Q: What is the target?

A: It is a universal stress protein from Gammaproteobacteria, and the binder is a nanobody. Every structure and outcome here comes from computation, with nothing measured.

Q: Here are the sequences, each numbered consecutively rather than by an antibody scheme.

Target: MENYRHILLALDFSEHHPKVAERALDLAHKHEAKLSLIHVVENLPIGDTSYGPIVPFDLDLTEQMVESARQRLNQLAVSLQLPKENVYVEIGSPKAEIVRVAEENGVDLIVVGSHGRHGIALLLGSTAGSVIHHAKCDVLAVRLRADE

Starting nanobody: QVQLQESGGGLVQAGGSLRLSCTTSGFTFSDYNMSWFRQAPGEEREFVGAINQEGGITIYADSVKGRFTISRDNAKNTFYLQMNSLKTEDTAVYYCAATRYDVIVLKGSGLIDYWGQGTQVTVSS

Structure prediction before any mutation:
Amino acid sequence: MENYRHILLALDFSEHHPKVAERALDLAHKHEAKLSLIHVVENLPIGDTSYGPIVPFDLDLTEQMVESARQRLNQLAVSLQLPKENVYVEIGSPKAEIVRVAEENGVDLIVVGSHGRHGIALLLGSTAGSVIHHAKCDVLAVRLRADE
Amino acid sequence: QVQLQESGGGLVQAGGSLRLSCTTSGFTFSDYNMSWFRQAPGEEREFVGAINQEGGITIYADSVKGRFTISRDNAKNTFYLQMNSLKTEDTAVYYCAATRYDVIVLKGSGLIDYWGQGTQVTVSS
Repeated sequence: MENYRHILLALDFSEHHPKVAERALDLAHKHEAKLSLIHVVENLPIGDTSYGPIVPFDLDLTEQMVESARQRLNQLAVSLQLPKENVYVEIGSPKAEIVRVAEENGVDLIVVGSHGRHGIALLLGSTAGSVIHHAKCDVLAVRLRADE
Repeated sequence: QVQLQESGGGLVQAGGSLRLSCTTSGFTFSDYNMSWFRQAPGEEREFVGAINQEGGITIYADSVKGRFTISRDNAKNTFYLQMNSLKTEDTAVYYCAATRYDVIVLKGSGLIDYWGQGTQVTVSS
């Protein structure tokens, strides 16, 4: 199959990646495909058990992080002329949530950014490896040039 | 005529090493991201690793990380895979692949521009 119908772009806001989003949009346009955006707000690991069986997360902070991520992702969607229904903000493990959303929404191409920066390198390495292993659809990385 | 030709495959005992080469012609090698894929009998073709045009960014599948090393020599139009600490699970046909521009294909073949013919690697216990 050479024509994608639904492309899901996984974003990490730790670097400015408007070029990654523009490339994903260009792919969607060429294939006449729907483009959706996803960002996953990571849960912090369960911490030291000296405070009991589970260290509570601050639910207010989590809600603020989700709201902040949604506002940022919606702003990007507006700049790409995408409907708000194509925006996903999830809580959890990026590798698990990206694959789940892709499967639930009939995504046939997952796009991740690639880069050598600290935060994005961690996302690409860990998330890309797990997404490659578990995804049932095609996966690609959009290369970020070092001089950008 | 574009050609990607793998070489260096063969039979090796577990724990051993092999070095694969992918010699290319018919396109501007330095404009392409290069990838290794492998396919065991009855399995889907799976991503092994990739390197960008300049060689500064490498990506490896978790199953080979720490054991395999990818490199390229743009002056020789050649792409390499050094395989160390080989396991029987590494037995497969290994393919080199080229993808133009800023895209590295990690799974699937939909955006791969060129494929090699493959070279067999067999790891015996």

Where do they meet?

A: The nanobody's CDR3 loop runs along a target strand, making backbone hydrogen bonds to the target's Val139 and Ala141, and to Arg143 just beyond. Target helices bearing Arg23 and Ile132 border the site, and CDR2 reaches the target's Leu124 and Arg143. This design is the current lead until a variant improves on it.

Q: The opening round is D102T/K107I. What do the original residues do, and how does it fare?

A: Binder Asp102 forms salt bridges with target Arg23 and Arg145 and a backbone bond with Arg143. Binder Lys107 hydrogen-bonds to the target backbone at Ile132, Ala135 and Val139, and rests against Val139. The pair is predicted to be very harmful, leaving no reliable binding pose. Lost polar contacts may be why, though neither replacement is tested alone.

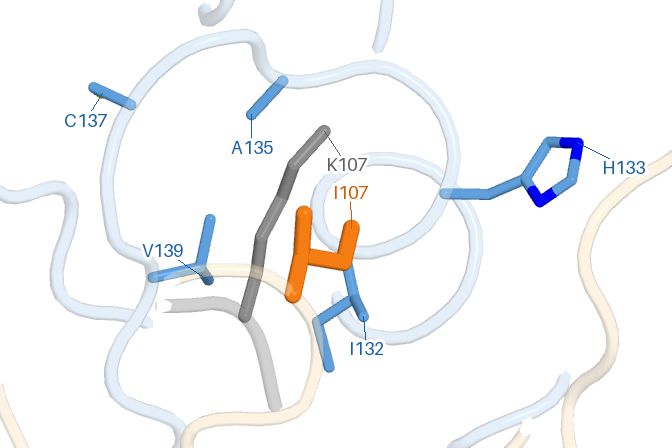
K107I is shown with the old side chain gray, the new one orange, and target residues including Ile132, Ala135 and Val139 blue. Throughout, dashed lines are the polar contacts of just the one model drawn; the text follows the consensus of the predictions, so the two can differ.

Q: What about N33Y/L106V?

A: Binder Asn33, in CDR1, has no consistent contact. Binder Leu106 nestles among target Ile132, Val139, Leu140 and Ala141, pairing backbones with Val139. The prediction is that this is harmful, and the nanobody's placement becomes uncertain. Valine may be too short for that hydrophobic patch.

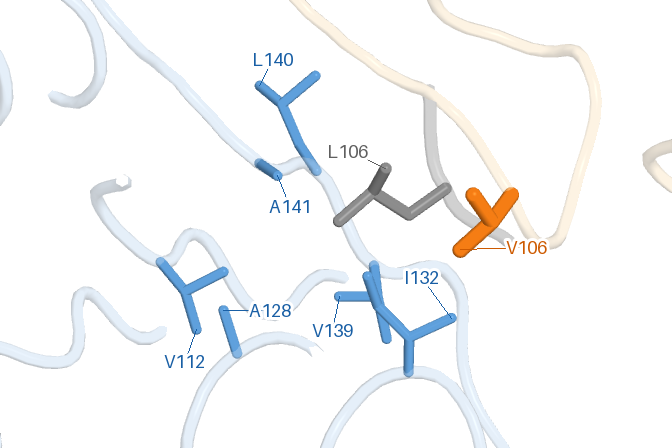
L106V is shown among target Ile132, Val139, Leu140 and Ala141.

Q: And G108I?

A: Binder Gly108 only grazes target Asp138, yet replacing it is predicted to be severely harmful. No dependable pose emerges, and that faint contact explains little. The loop may need glycine's small size or backbone freedom.

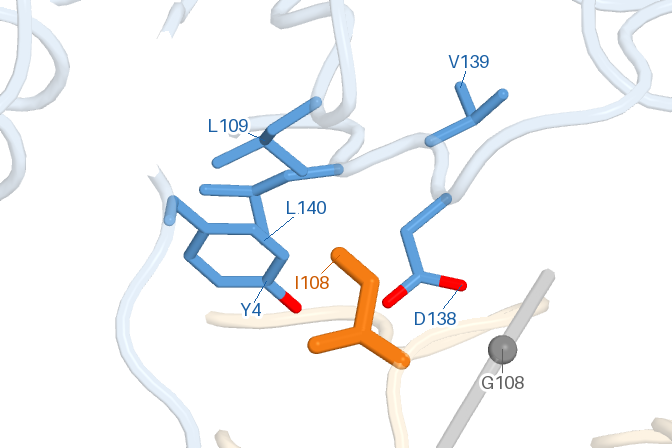
G108I appears with target Tyr4, Asp138 and Leu140.

Q: How does L106D/K107R do?

A: Both original residues contact target Ile132 and Val139. This round is predicted to be harmful, with no trustworthy view of the new contacts. Arginine keeps the positive charge, but aspartate would bring a charge into a nonpolar patch, which is probably costly.

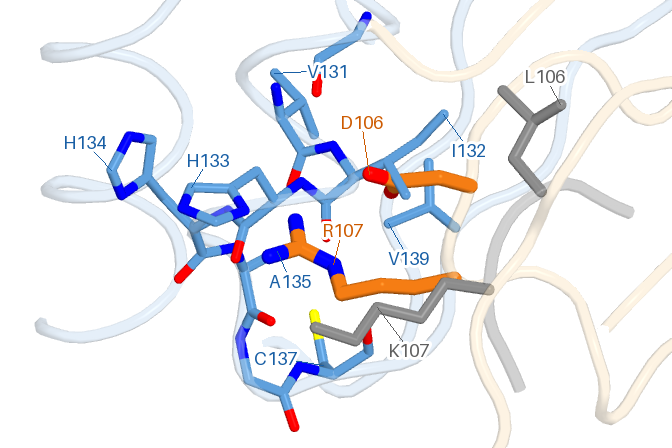
L106D/K107R is overlaid on the earlier design's pose, beside target Ile132, Ala135 and Val139.

Q: What does L106V do alone?

A: It shortens the binder leucine lying between target Ile132 and the strand, and is predicted to be harmful. The pose is again unresolved. Valine is also hydrophobic, so leucine's reach and shape seem to matter, and N33Y is not needed to explain the earlier loss.

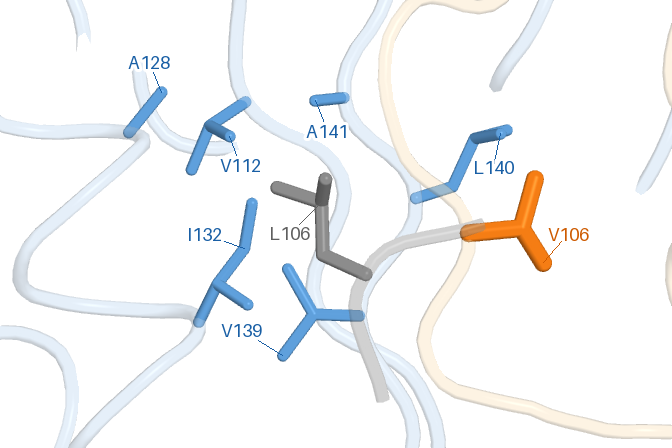
L106V is drawn with target Val112, Ala128, Ile132 and Ala141.

Q: What happens with Q53Y/I112L?

A: Binder Gln53, in CDR2, brushes target Arg143, while binder Ile112, in CDR3, has no lasting contact. Together the replacements are predicted to be harmful and give no clear pose. The contacts don't explain why.

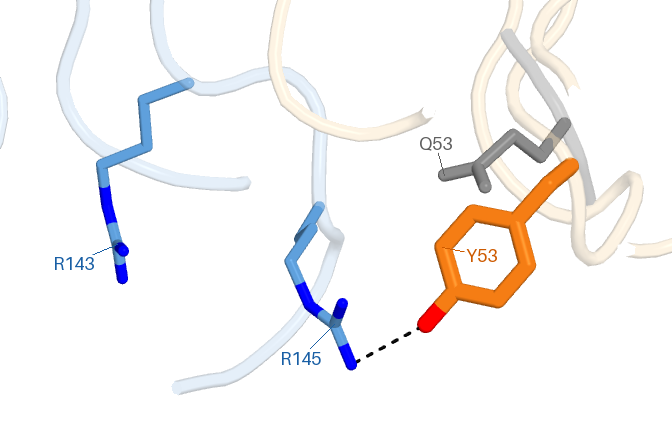
Q53Y appears beside target Arg143 and Arg145.

Q: And Q53Y/L106Q?

A: This changes the same glutamine near target Arg143, plus the leucine against target Ile132 and the strand. A harmful effect is predicted, without a settled pose. Polar glutamine probably suits the leucine's patch poorly, but Q53Y could contribute.

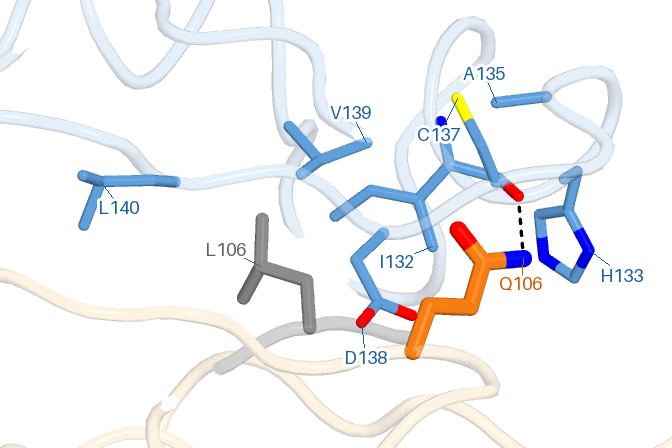
L106Q is shown with target Ile132, Val139 and Leu140.

Q: What comes of V105W/K107V?

A: Binder Val105 lightly touches target Val139 and Leu140, and binder Lys107 bonds to the target backbone. The combination is predicted to be very harmful, and its contacts cannot be read reliably. Tryptophan may crowd the strand, while valine's side chain cannot donate hydrogen bonds.

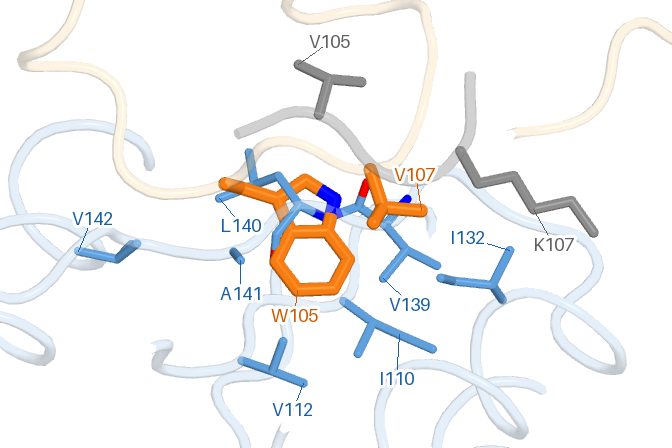
V105W/K107V is laid onto the earlier design's pose, near target Ile132, Val139 and Leu140.

Q: How about D102S/I104F?

A: Binder Asp102 pairs with target Arg23 and Arg145, and binder Ile104 makes a backbone bond with target Ala141. Changing both is predicted to be harmful and leaves the placement doubtful. Either the lost charge or the added bulk could be responsible.

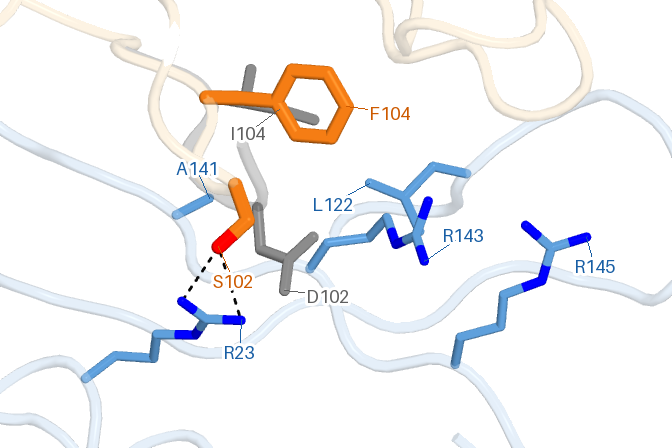
D102S/I104F is drawn with target Arg23, Ala141, Arg143 and Arg145.

Q: What does L106A do?

A: It trims the leucine touching target Ile132, Val139, Leu140 and Ala141 to a methyl group. That is predicted to be harmful, with no convincing pose. Like valine, alanine probably leaves the patch underfilled.

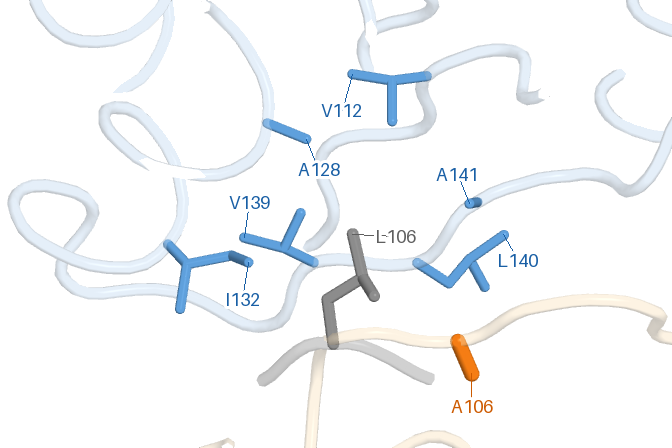
L106A is superimposed on the earlier design's pose, among target Ile132, Val139 and Ala141.

Q: And L106R/K107R?

A: The original leucine and lysine both engage target Ile132 and Val139. Two arginines there are predicted to be harmful, and no firm pose results. Length alone seems insufficient at binder position 106 when it brings a charge, though K107R is never tested separately.

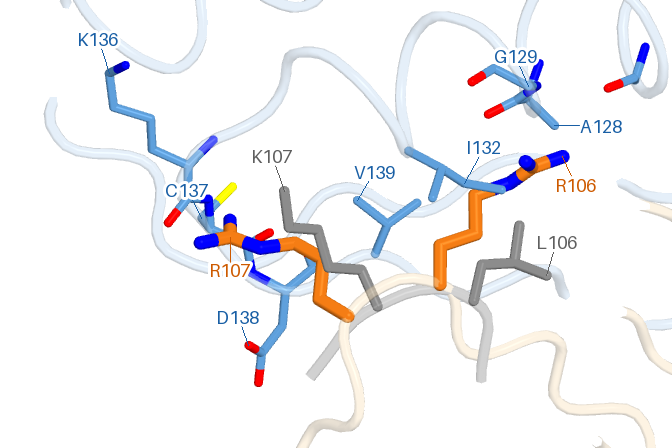
L106R/K107R is placed on the earlier design's pose, beside target Ile132, Asp138 and Val139.

Q: How does I57D/V103F compare?

A: Binder Ile57, in CDR2, has no stable contact, and binder Val103 leans on target Leu140. This round is predicted to be very helpful, and the variant becomes the current lead. The new Asp57 hydrogen-bonds to the backbone of target Gly119 and touches Ile120. Binder Phe103 spans target Leu27 and Leu140, and binder Leu111 also reaches Leu27. Broader hydrophobic cover and a new polar contact are both plausible causes, and their shares cannot be separated.

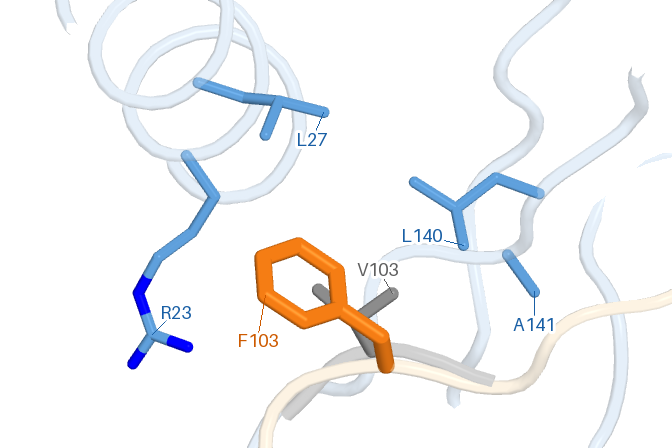
V103F is shown with target Arg23, Leu27, Leu140 and Ala141.

Q: With those carried forward, what does N52T/G110R do?

A: Binder Asn52 lies against target Arg143, and binder Gly110 skims target Met1, Tyr4 and Asp138. The pair is predicted to be helpful and joins the current lead. Binder Thr52 keeps the Arg143 contact, while binder Arg110 lies along target Glu2 and Tyr4 and forms a salt bridge with Asp138. Binder Asp102 and Lys107 gain packing against target Arg23 and Asp138 respectively, though binder Asp57 loses its bond to Gly119. Filling the space beside Tyr4 may help, but neither replacement can take sole credit.

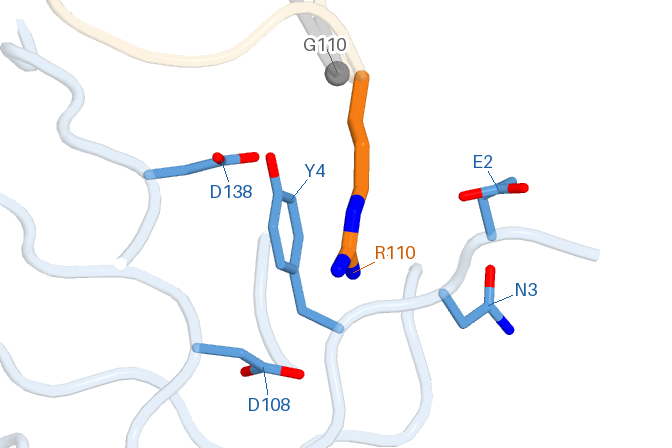
G110R appears with target Glu2, Tyr4 and Asp138.

Q: What about R110I?

A: It removes the arginine that contacts target Glu2, Tyr4 and Asp138. The swap is predicted to be harmless, with no real gain, so the current lead keeps arginine. Isoleucine still touches Glu2 and Tyr4 but makes no salt bridge, suggesting that the charge pair is dispensable.

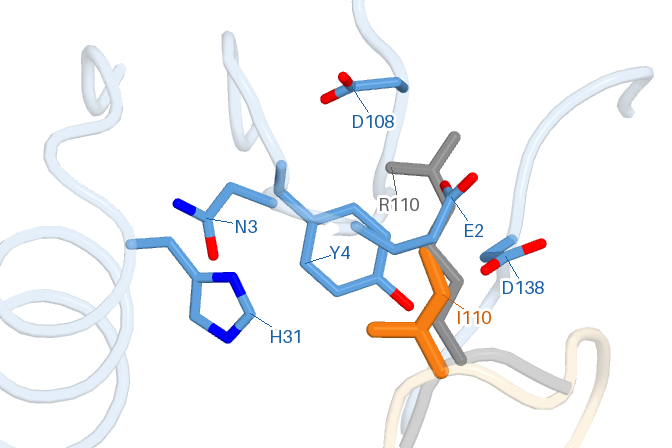
R110I is drawn beside target Glu2, Tyr4 and Asp138.

Q: How does T58M/V105W fare?

A: Binder Thr58 has no persistent contact, and binder Val105 now rests on target Leu140. The predicted effect is very harmful. Binder Met58 just reaches target Ile120, and Trp105 presses against target Tyr4, Leu109, Val139 and Leu140, while binder Leu111 loses Leu140. Tryptophan may win its contacts by displacing a useful neighbor. Both rounds containing it fare badly, although neither isolates it.

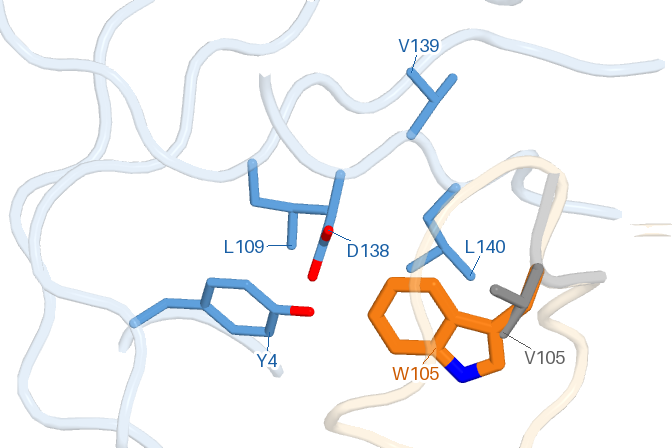
V105W is shown among target Tyr4, Leu109, Val139 and Leu140.

Q: And D102E?

A: Binder Asp102 has packing and a salt bridge with target Arg23, plus its backbone bond with Arg143. Glutamate is predicted to be harmless but no better, so the current lead stands. The backbone bond survives, but the Arg23 contacts go, and binder Phe103 loses target Leu27. Binder Ile59 and Arg110 pick up target Ile120 and Met1 respectively, which may compensate.

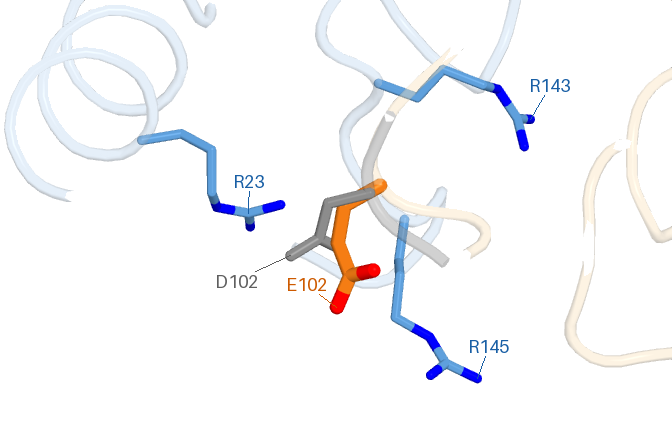
D102E appears with target Arg23, Arg143 and Arg145.

Q: What does I59V change?

A: Binder Ile59, in CDR2, sits against target Leu124. Shortening it is predicted to be harmless, essentially a tie, and isoleucine stays. Valine touches target Ile120 and Leu124, while binder Asp102 and Phe103 lose packing against target Arg23 and Leu27 respectively. Either branched hydrophobic side chain appears adequate.

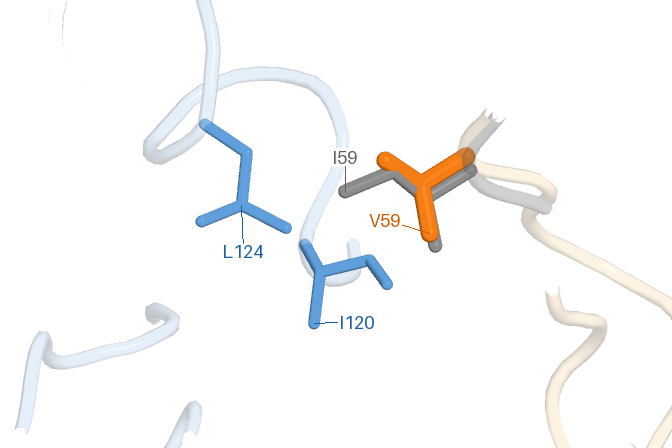
I59V is drawn with target Ile120 and Leu124.

Q: What about T52F?

A: Binder Thr52 rests against target Arg143. Phenylalanine is predicted to be helpful and enters the current lead. It contacts target Ser114 as well as Arg143, and binder Tyr101 and Phe103 now meet target Arg23. Some packing is lost: binder Asp102 with Arg23, Phe103 with Leu27, and Val105 with Leu140. Aromatic rings pair well with arginine, so broader cover of Arg143 may explain the gain.

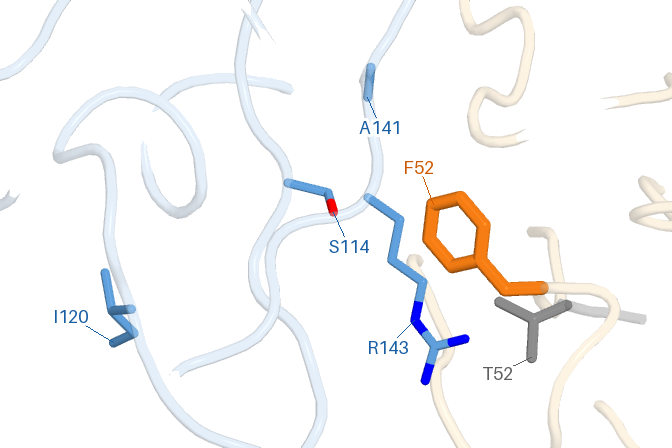
T52F is shown beside target Ser114, Ile120, Ala141 and Arg143.

Q: Which design is best overall?

A: The one carrying N52F/I57D/V103F/G110R is predicted to be far better than the start. Its interface is modelled with confidence, and its Asp57 now forms a salt bridge with target Arg143.

Its sequence: QVQLQESGGGLVQAGGSLRLSCTTSGFTFSDYNMSWFRQAPGEEREFVGAIFQEGGDTIYADSVKGRFTISRDNAKNTFYLQMNSLKTEDTAVYYCAATRYDFIVLKGSRLIDYWGQGTQVTVSS

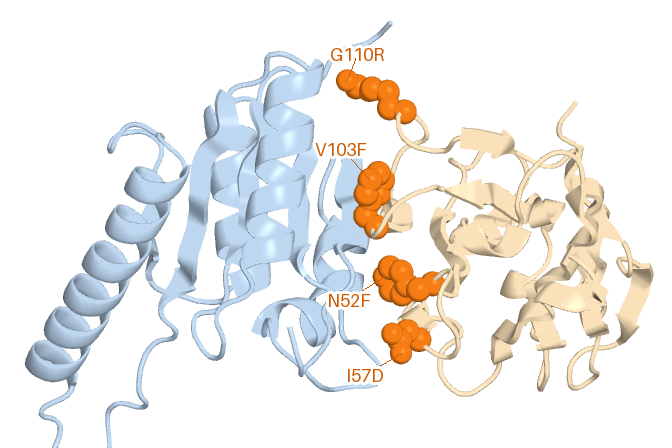
The whole final complex has the target in pale blue, the binder in pale orange, and side chains that differ from the start as orange spheres.

Q: What does this target want from a binder?

A: The predictions favor a CDR3 whose backbone pairs with target Val139, Ala141 and Arg143 through binder positions 102, 104, 106 and 107. Along that loop they favor leucine at 106 for the hydrophobic patch by target Ile132, and glycine at 108. Binder Lys107 seems worth keeping for its hydrogen bonds, though it is only ever changed alongside another residue.

Around this core, they favor phenylalanine at binder position 52 against target Arg143 and, as a pair, aspartate at 57 and phenylalanine at 103, the latter over target Leu140. Binder Leu111 adds nonpolar cover of target Tyr4 and Leu27. The binder has latitude for either acidic residue at 102, arginine or isoleucine at 110, and isoleucine or valine at 59.

The predictions argue against shorter, polar or charged residues at 106, a bulky one such as isoleucine at 108, and probably tryptophan at 105.